The target was a HEAT repeat domain-containing protein from Bacteroidales.

Target sequence: MDYSKKLSDLESIVRSCLMTDEDISFCNKLLLMLTMSSGNPEWVENLCIEIIKSQRNIELRGLAITCIGHLARIHGKINHKNVLTALTSVMDNAELSGRAEDAISDIEMFVKK

Starting minibinder sequence: MIEELFKRFKEIMSNNLDKIAELFQRPEMKEKAKKFFEKFLELLLEFHKSENDEKKQEEVIKKAEELDEELKKALQ

All structures and binding outcomes described here were computed, not measured.

The first step swapped S14→F in the binder's first helix, and predicted binding was greatly reduced. The serine had hydrogen-bonded to target K29, and with phenylalanine the binder could not be placed reliably on the target. The large ring may have been hard to accommodate. The starting design remained the baseline, the best design so far.

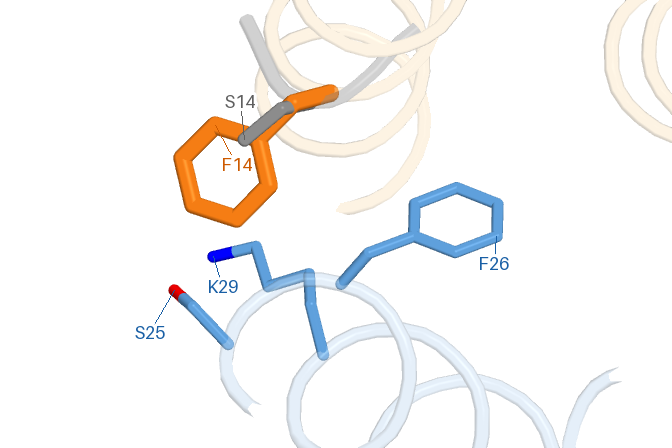
S14→F beside target S25, F26 and K29, with the old side chain in gray, the new one in orange and target residues in blue. These views use one predicted model apiece and draw its polar contacts as dashes; some don't hold up in repeat predictions, and the text doesn't count them.

Next, L44→A and L45→M together, in the second helix, were predicted to impair binding severely. Binder L44 had grazed target I13 and V14, while L45 had rested against target D9 and L10. No dependable complex emerged, and neither swap could be blamed alone.

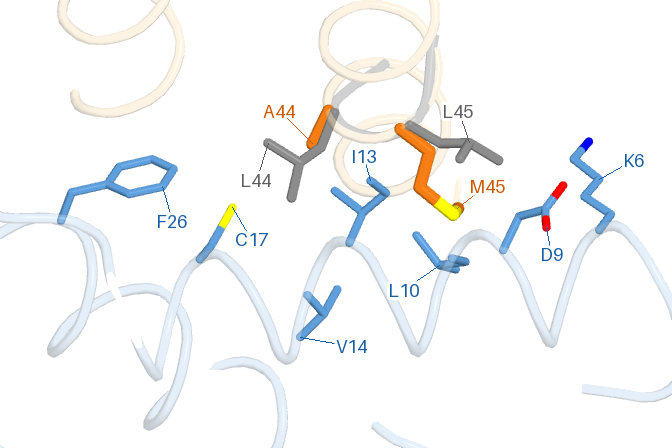
L44→A and L45→M, overlaid on the earlier design's pose, with target K6, D9, L10, I13, V14, C17 and F26.

With L41→F, also in the second helix, predicted affinity decreased sharply. The leucine had packed against target L10, whereas the variant's position was uncertain. Both side chains are hydrophobic, so size or shape probably made the difference.

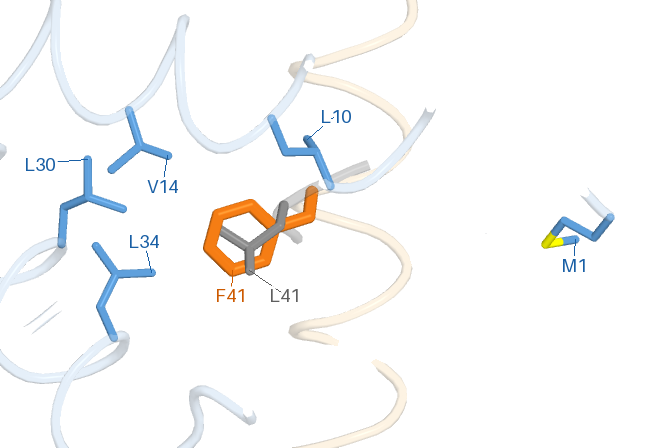
L41→F with target M1, L10, V14, L30 and L34.

The first-helix swap K10→N was expected to give a much weaker binder. Lysine had formed a salt bridge with target D21, which the shorter, neutral asparagine could not reproduce, and no clear binding arrangement remained.

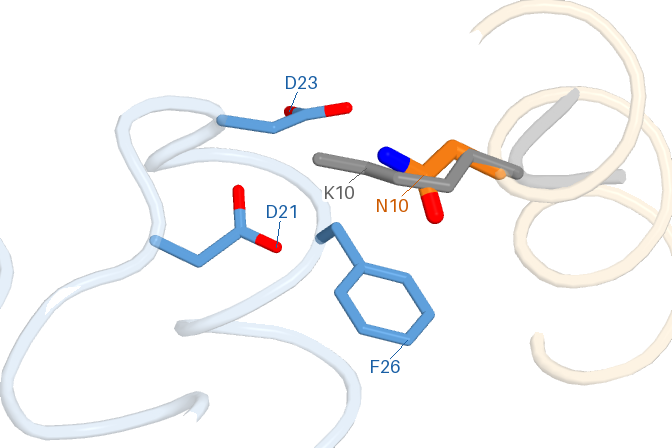
K10→N with target D21, D23 and F26.

At the same position, K10→A greatly reduced predicted binding and again left the complex ill defined. Since neither a polar nor a small nonpolar residue could stand in, lysine's charge and reach toward target D21 seemed to matter. The baseline was still the starting design.

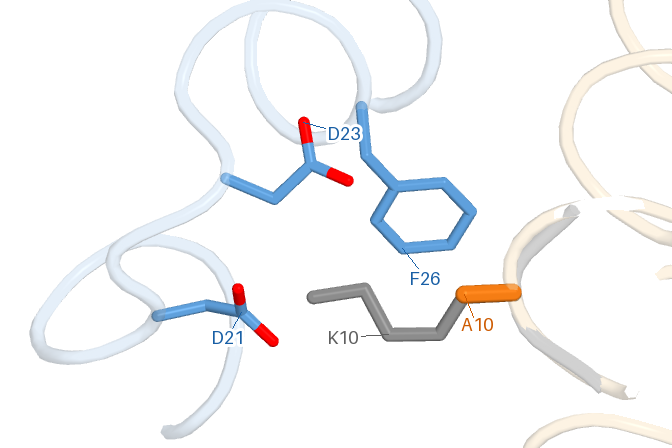
K10→A, overlaid on the earlier design's pose, with target D21, D23 and F26.

The swap K34→R, in the second helix, improved predicted binding. Lysine had only brushed target S37, but arginine hydrogen-bonded to that residue's backbone, and binder L44 now packed against target I13. Arginine's longer reach and broad, hydrogen-donating tip plausibly helped anchor the helix. R34 entered the baseline.

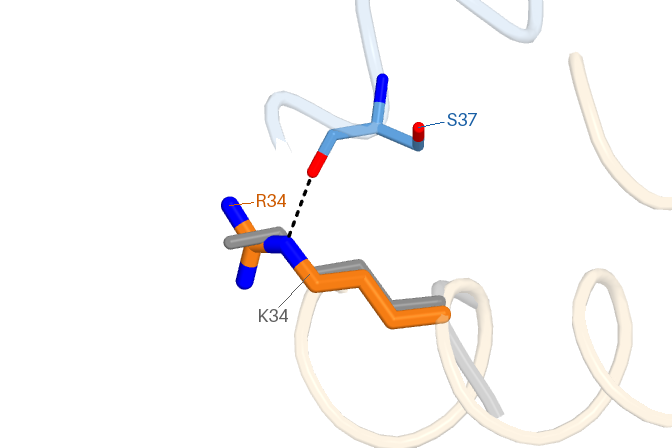
K34→R with target S37.

Pairing L17→E with D18→N in the first helix caused a large decrease in predicted affinity. Binder L17 had nestled among target F26, K29, L30 and M33, while D18 had lain against target K29 and formed a salt bridge with it. The variant had no reliable placement and was discarded. A charge in a largely oily patch, the loss of an ion pair, or both could have been responsible.

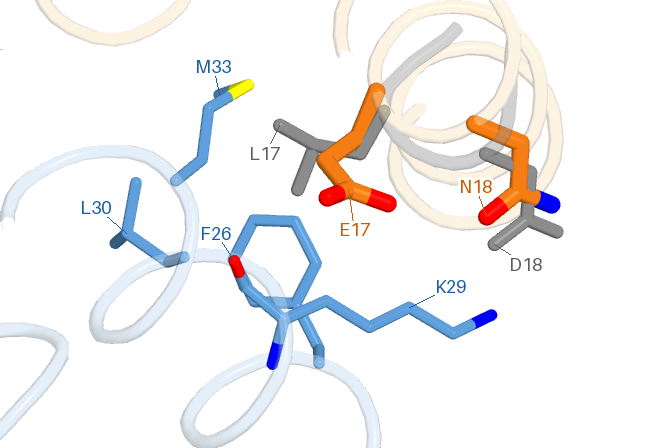
L17→E and D18→N with target F26, K29, L30 and M33.

Farther along the first helix, F24→M was expected to make a much stronger binder. Phenylalanine had packed against target M33 and S37, yet methionine only skimmed them, so the contacts did not explain the gain. Perhaps a flexible chain fitted more easily than a rigid ring. M24 was carried forward with R34.

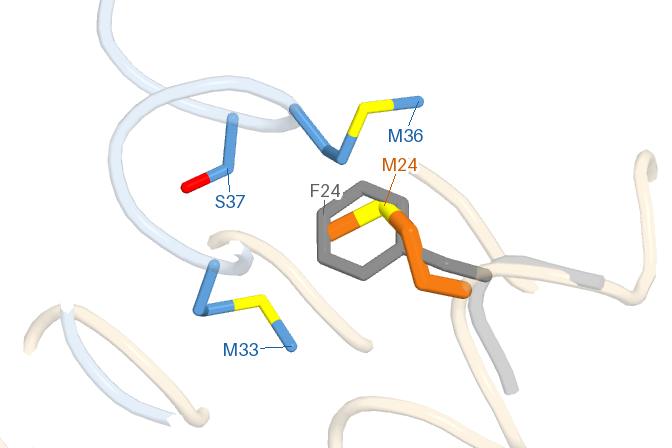
F24→M with target M33, M36 and S37.

One helical turn away, I20→Y was predicted to impair binding greatly. Tyrosine kept isoleucine's contact with target M33 and added packing and a hydrogen bond with target S37. Meanwhile, target L30 lost its contact with binder F37 and gained one with binder F40, suggesting that the extra bulk had shifted the hydrophobic core of the interface. I20 stayed.

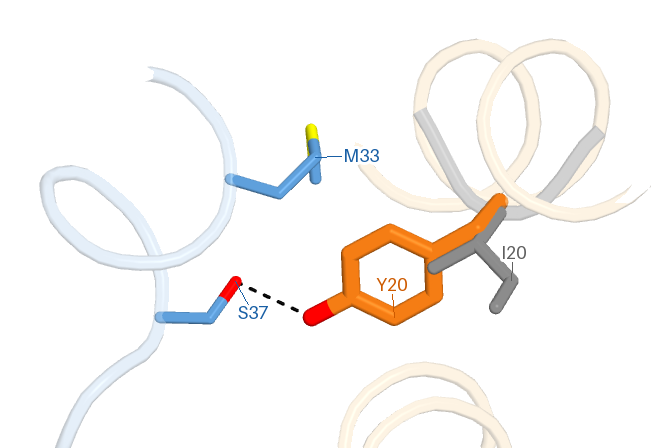
I20→Y with target M33 and S37.

The next step combined E42→D and L45→F in the second helix, and predicted affinity decreased steeply. The shorter aspartate lost glutamate's packing and salt bridge with target K6. Phenylalanine kept leucine's contacts with target D9 and L10 and also reached K6 and I13, but binder K49 lost its salt bridge to target D9. The added packing may have come at the expense of charge pairing, though the swaps' effects could not be separated. Neither was kept.

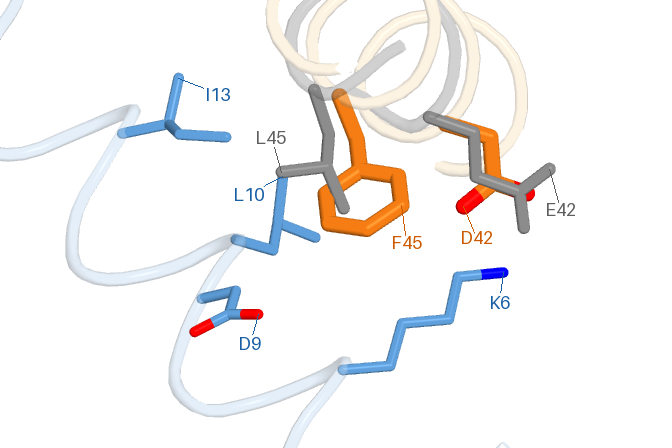
E42→D and L45→F with target K6, D9, L10 and I13.

After I20→A and L45→A, one in each helix, predicted binding was essentially unchanged. Binder A20 scarcely reached target M33, and A45 met target I13 instead of D9 and L10. Binder M24 settled against target M33 and S37, possibly compensating. Small side chains thus seemed tolerable at both positions, but the baseline did not change.

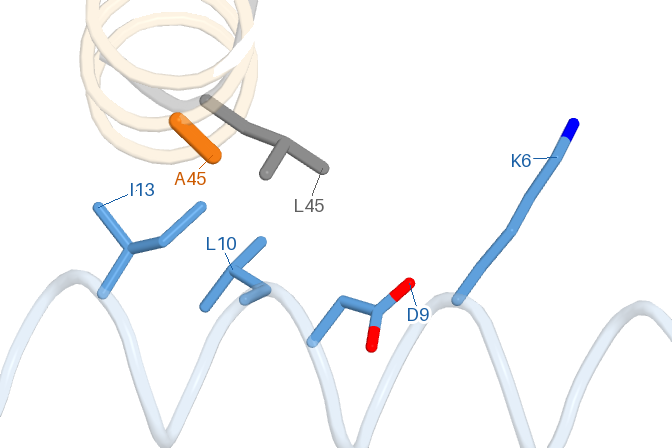
L45→A with target K6, D9, L10 and I13.

The design carrying K10→L and L44→F was expected to be a far weaker binder. In the baseline, K10 had formed salt bridges with target D21 and D23 and leaned on target F26, while L44 had contacted target I13 and C17. The variant found no convincing fit and was dropped. Given the earlier K10 swaps, losing the lysine could have sufficed, leaving the effect of F44 unknown.

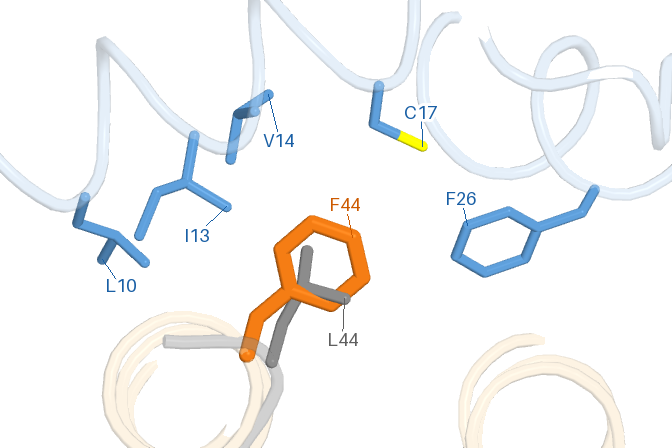
L44→F with target L10, I13, V14, C17 and F26.

With M13→G and A21→Y in the first helix, predicted affinity increased. Glycine gave up methionine's marginal contact with target F26, while tyrosine lay against target L32 and M33, where alanine had hardly reached M33. Binder K10 gained packing with target D21 and D23, as did binder L45 with target K6. Binder S14 lost its hydrogen bond to target K29, so that bond appeared dispensable. Covering more hydrophobic surface with the ring was a plausible benefit, but neither swap was tested alone. Both joined the baseline.

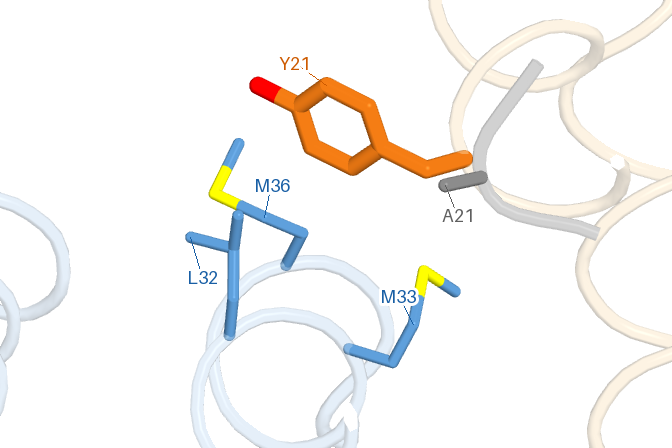
A21→Y with target L32, M33 and M36.

Combining F6→N in the first helix with L41→F in the second greatly reduced predicted binding. Position 6 lost its faint contacts with target C17 and D21, and binder K10 no longer packed against D21. Binder F41 touched target V14, L30 and L34 as well as L10. Despite this wider reach, L41→F had already fared poorly alone, so it probably contributed. The pair was rejected.

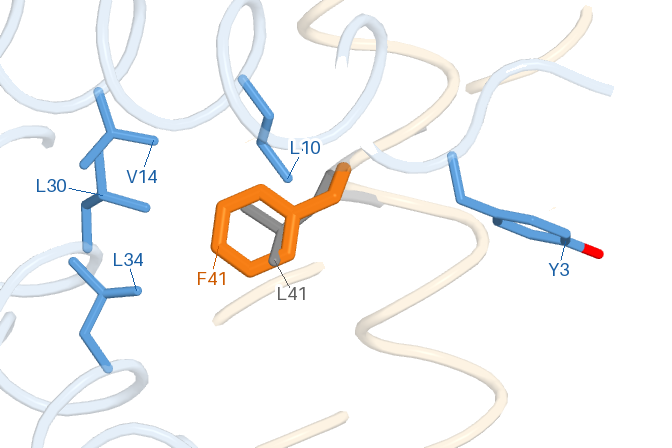
L41→F with target Y3, L10, V14, L30 and L34.

Together, Y21→R and L41→H were predicted to impair binding severely, and were not retained. Arginine still lay against target L32 and M33, and histidine against target L10, so the contacts offered no explanation. More polar side chains may have suited these hydrophobic surfaces poorly, or position 41 may again have resisted a ring.

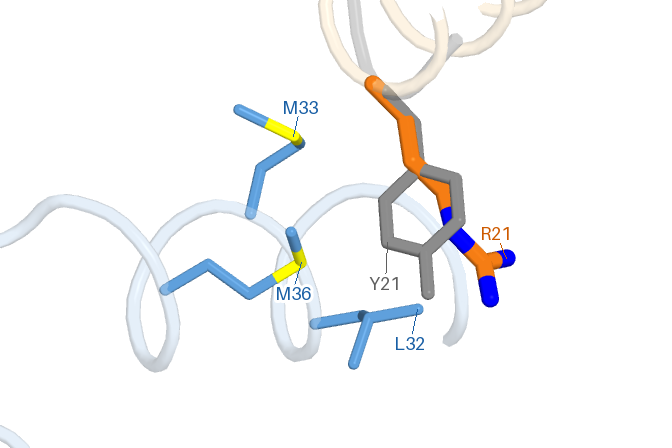
Y21→R with target L32, M33 and M36.

The second-helix swap E42→L left predicted binding about the same. In this baseline E42 no longer had a lasting target contact, so there was apparently little to lose. Leucine merely grazed target K6, and binder F37 lost its contact with target S37. E42 was retained.

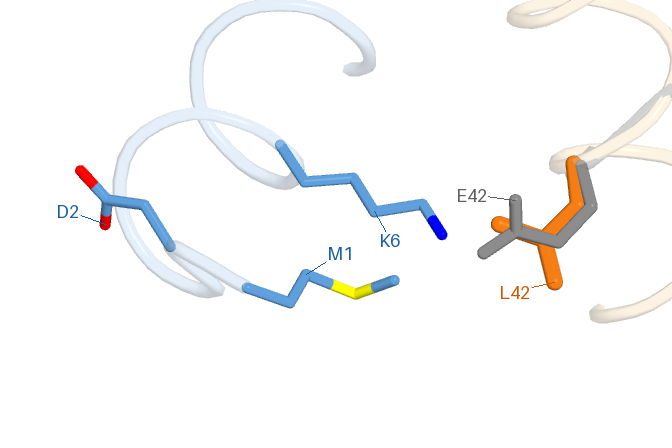
E42→L with target M1, D2 and K6.

With E38→Q, in the same helix, predicted affinity was effectively unchanged. Neither side chain engaged the target consistently, which probably made the charge unimportant. Binder S14 gained packing against target K29 without evident benefit, and the baseline stood.

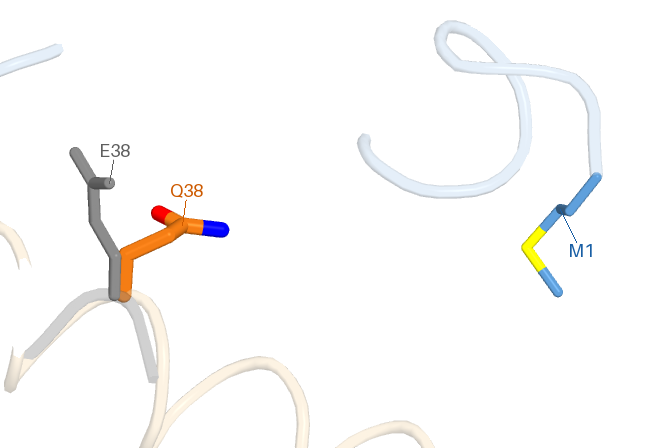
E38→Q with target M1.

The best design overall carried M13→G, A21→Y, F24→M and K34→R. It had a confidently modelled interface and was expected to be a much stronger binder than the starting design.

Final sequence: MIEELFKRFKEIGSNNLDKIYELMQRPEMKEKARKFFEKFLELLLEFHKSENDEKKQEEVIKKAEELDEELKKALQ

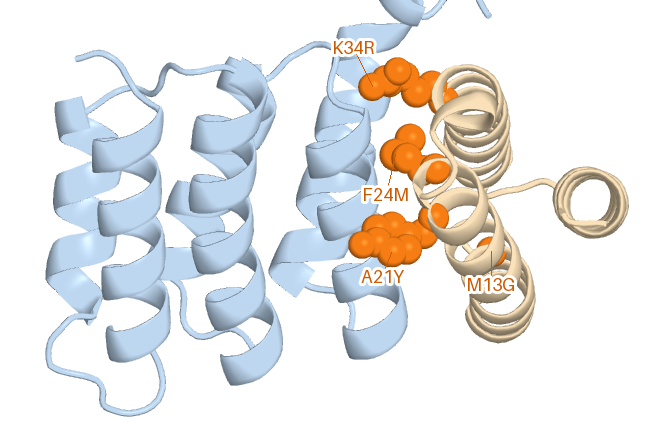
The final complex, with the target in pale blue, the binder in pale orange and side chains that differ from the start as orange spheres.

For this target, the predictions favored a hydrophobic face flanked by complementary charges. On the binder's first helix, L17, I20, Y21 and M24 covered target F26, K29, L30, L32, M33, M36 and S37. On the second, aromatic F37 and F40 joined that patch, while L41, L44, L45 and H48 covered the target surface around L10 and I13. Salt bridges linked binder K10 to target D21, binder D18 to target K29, and binder K49 to target D9.

The clearest predicted preferences in the binder were for lysine at 10, leucine at 41, flexible methionine at 24 and arginine at 34, although R34's hydrogen bond was not among the final contacts. Tyrosine at 21 was favored alongside glycine at 13, and positions 38 and 42 allowed some freedom. The predictions argued against removing K10's charge or placing aromatic rings at 14, 20 or 41 and, less directly, against a charge at 17 or extra bulk at 45. How well a side chain fitted appeared to matter more than how much of the target it touched.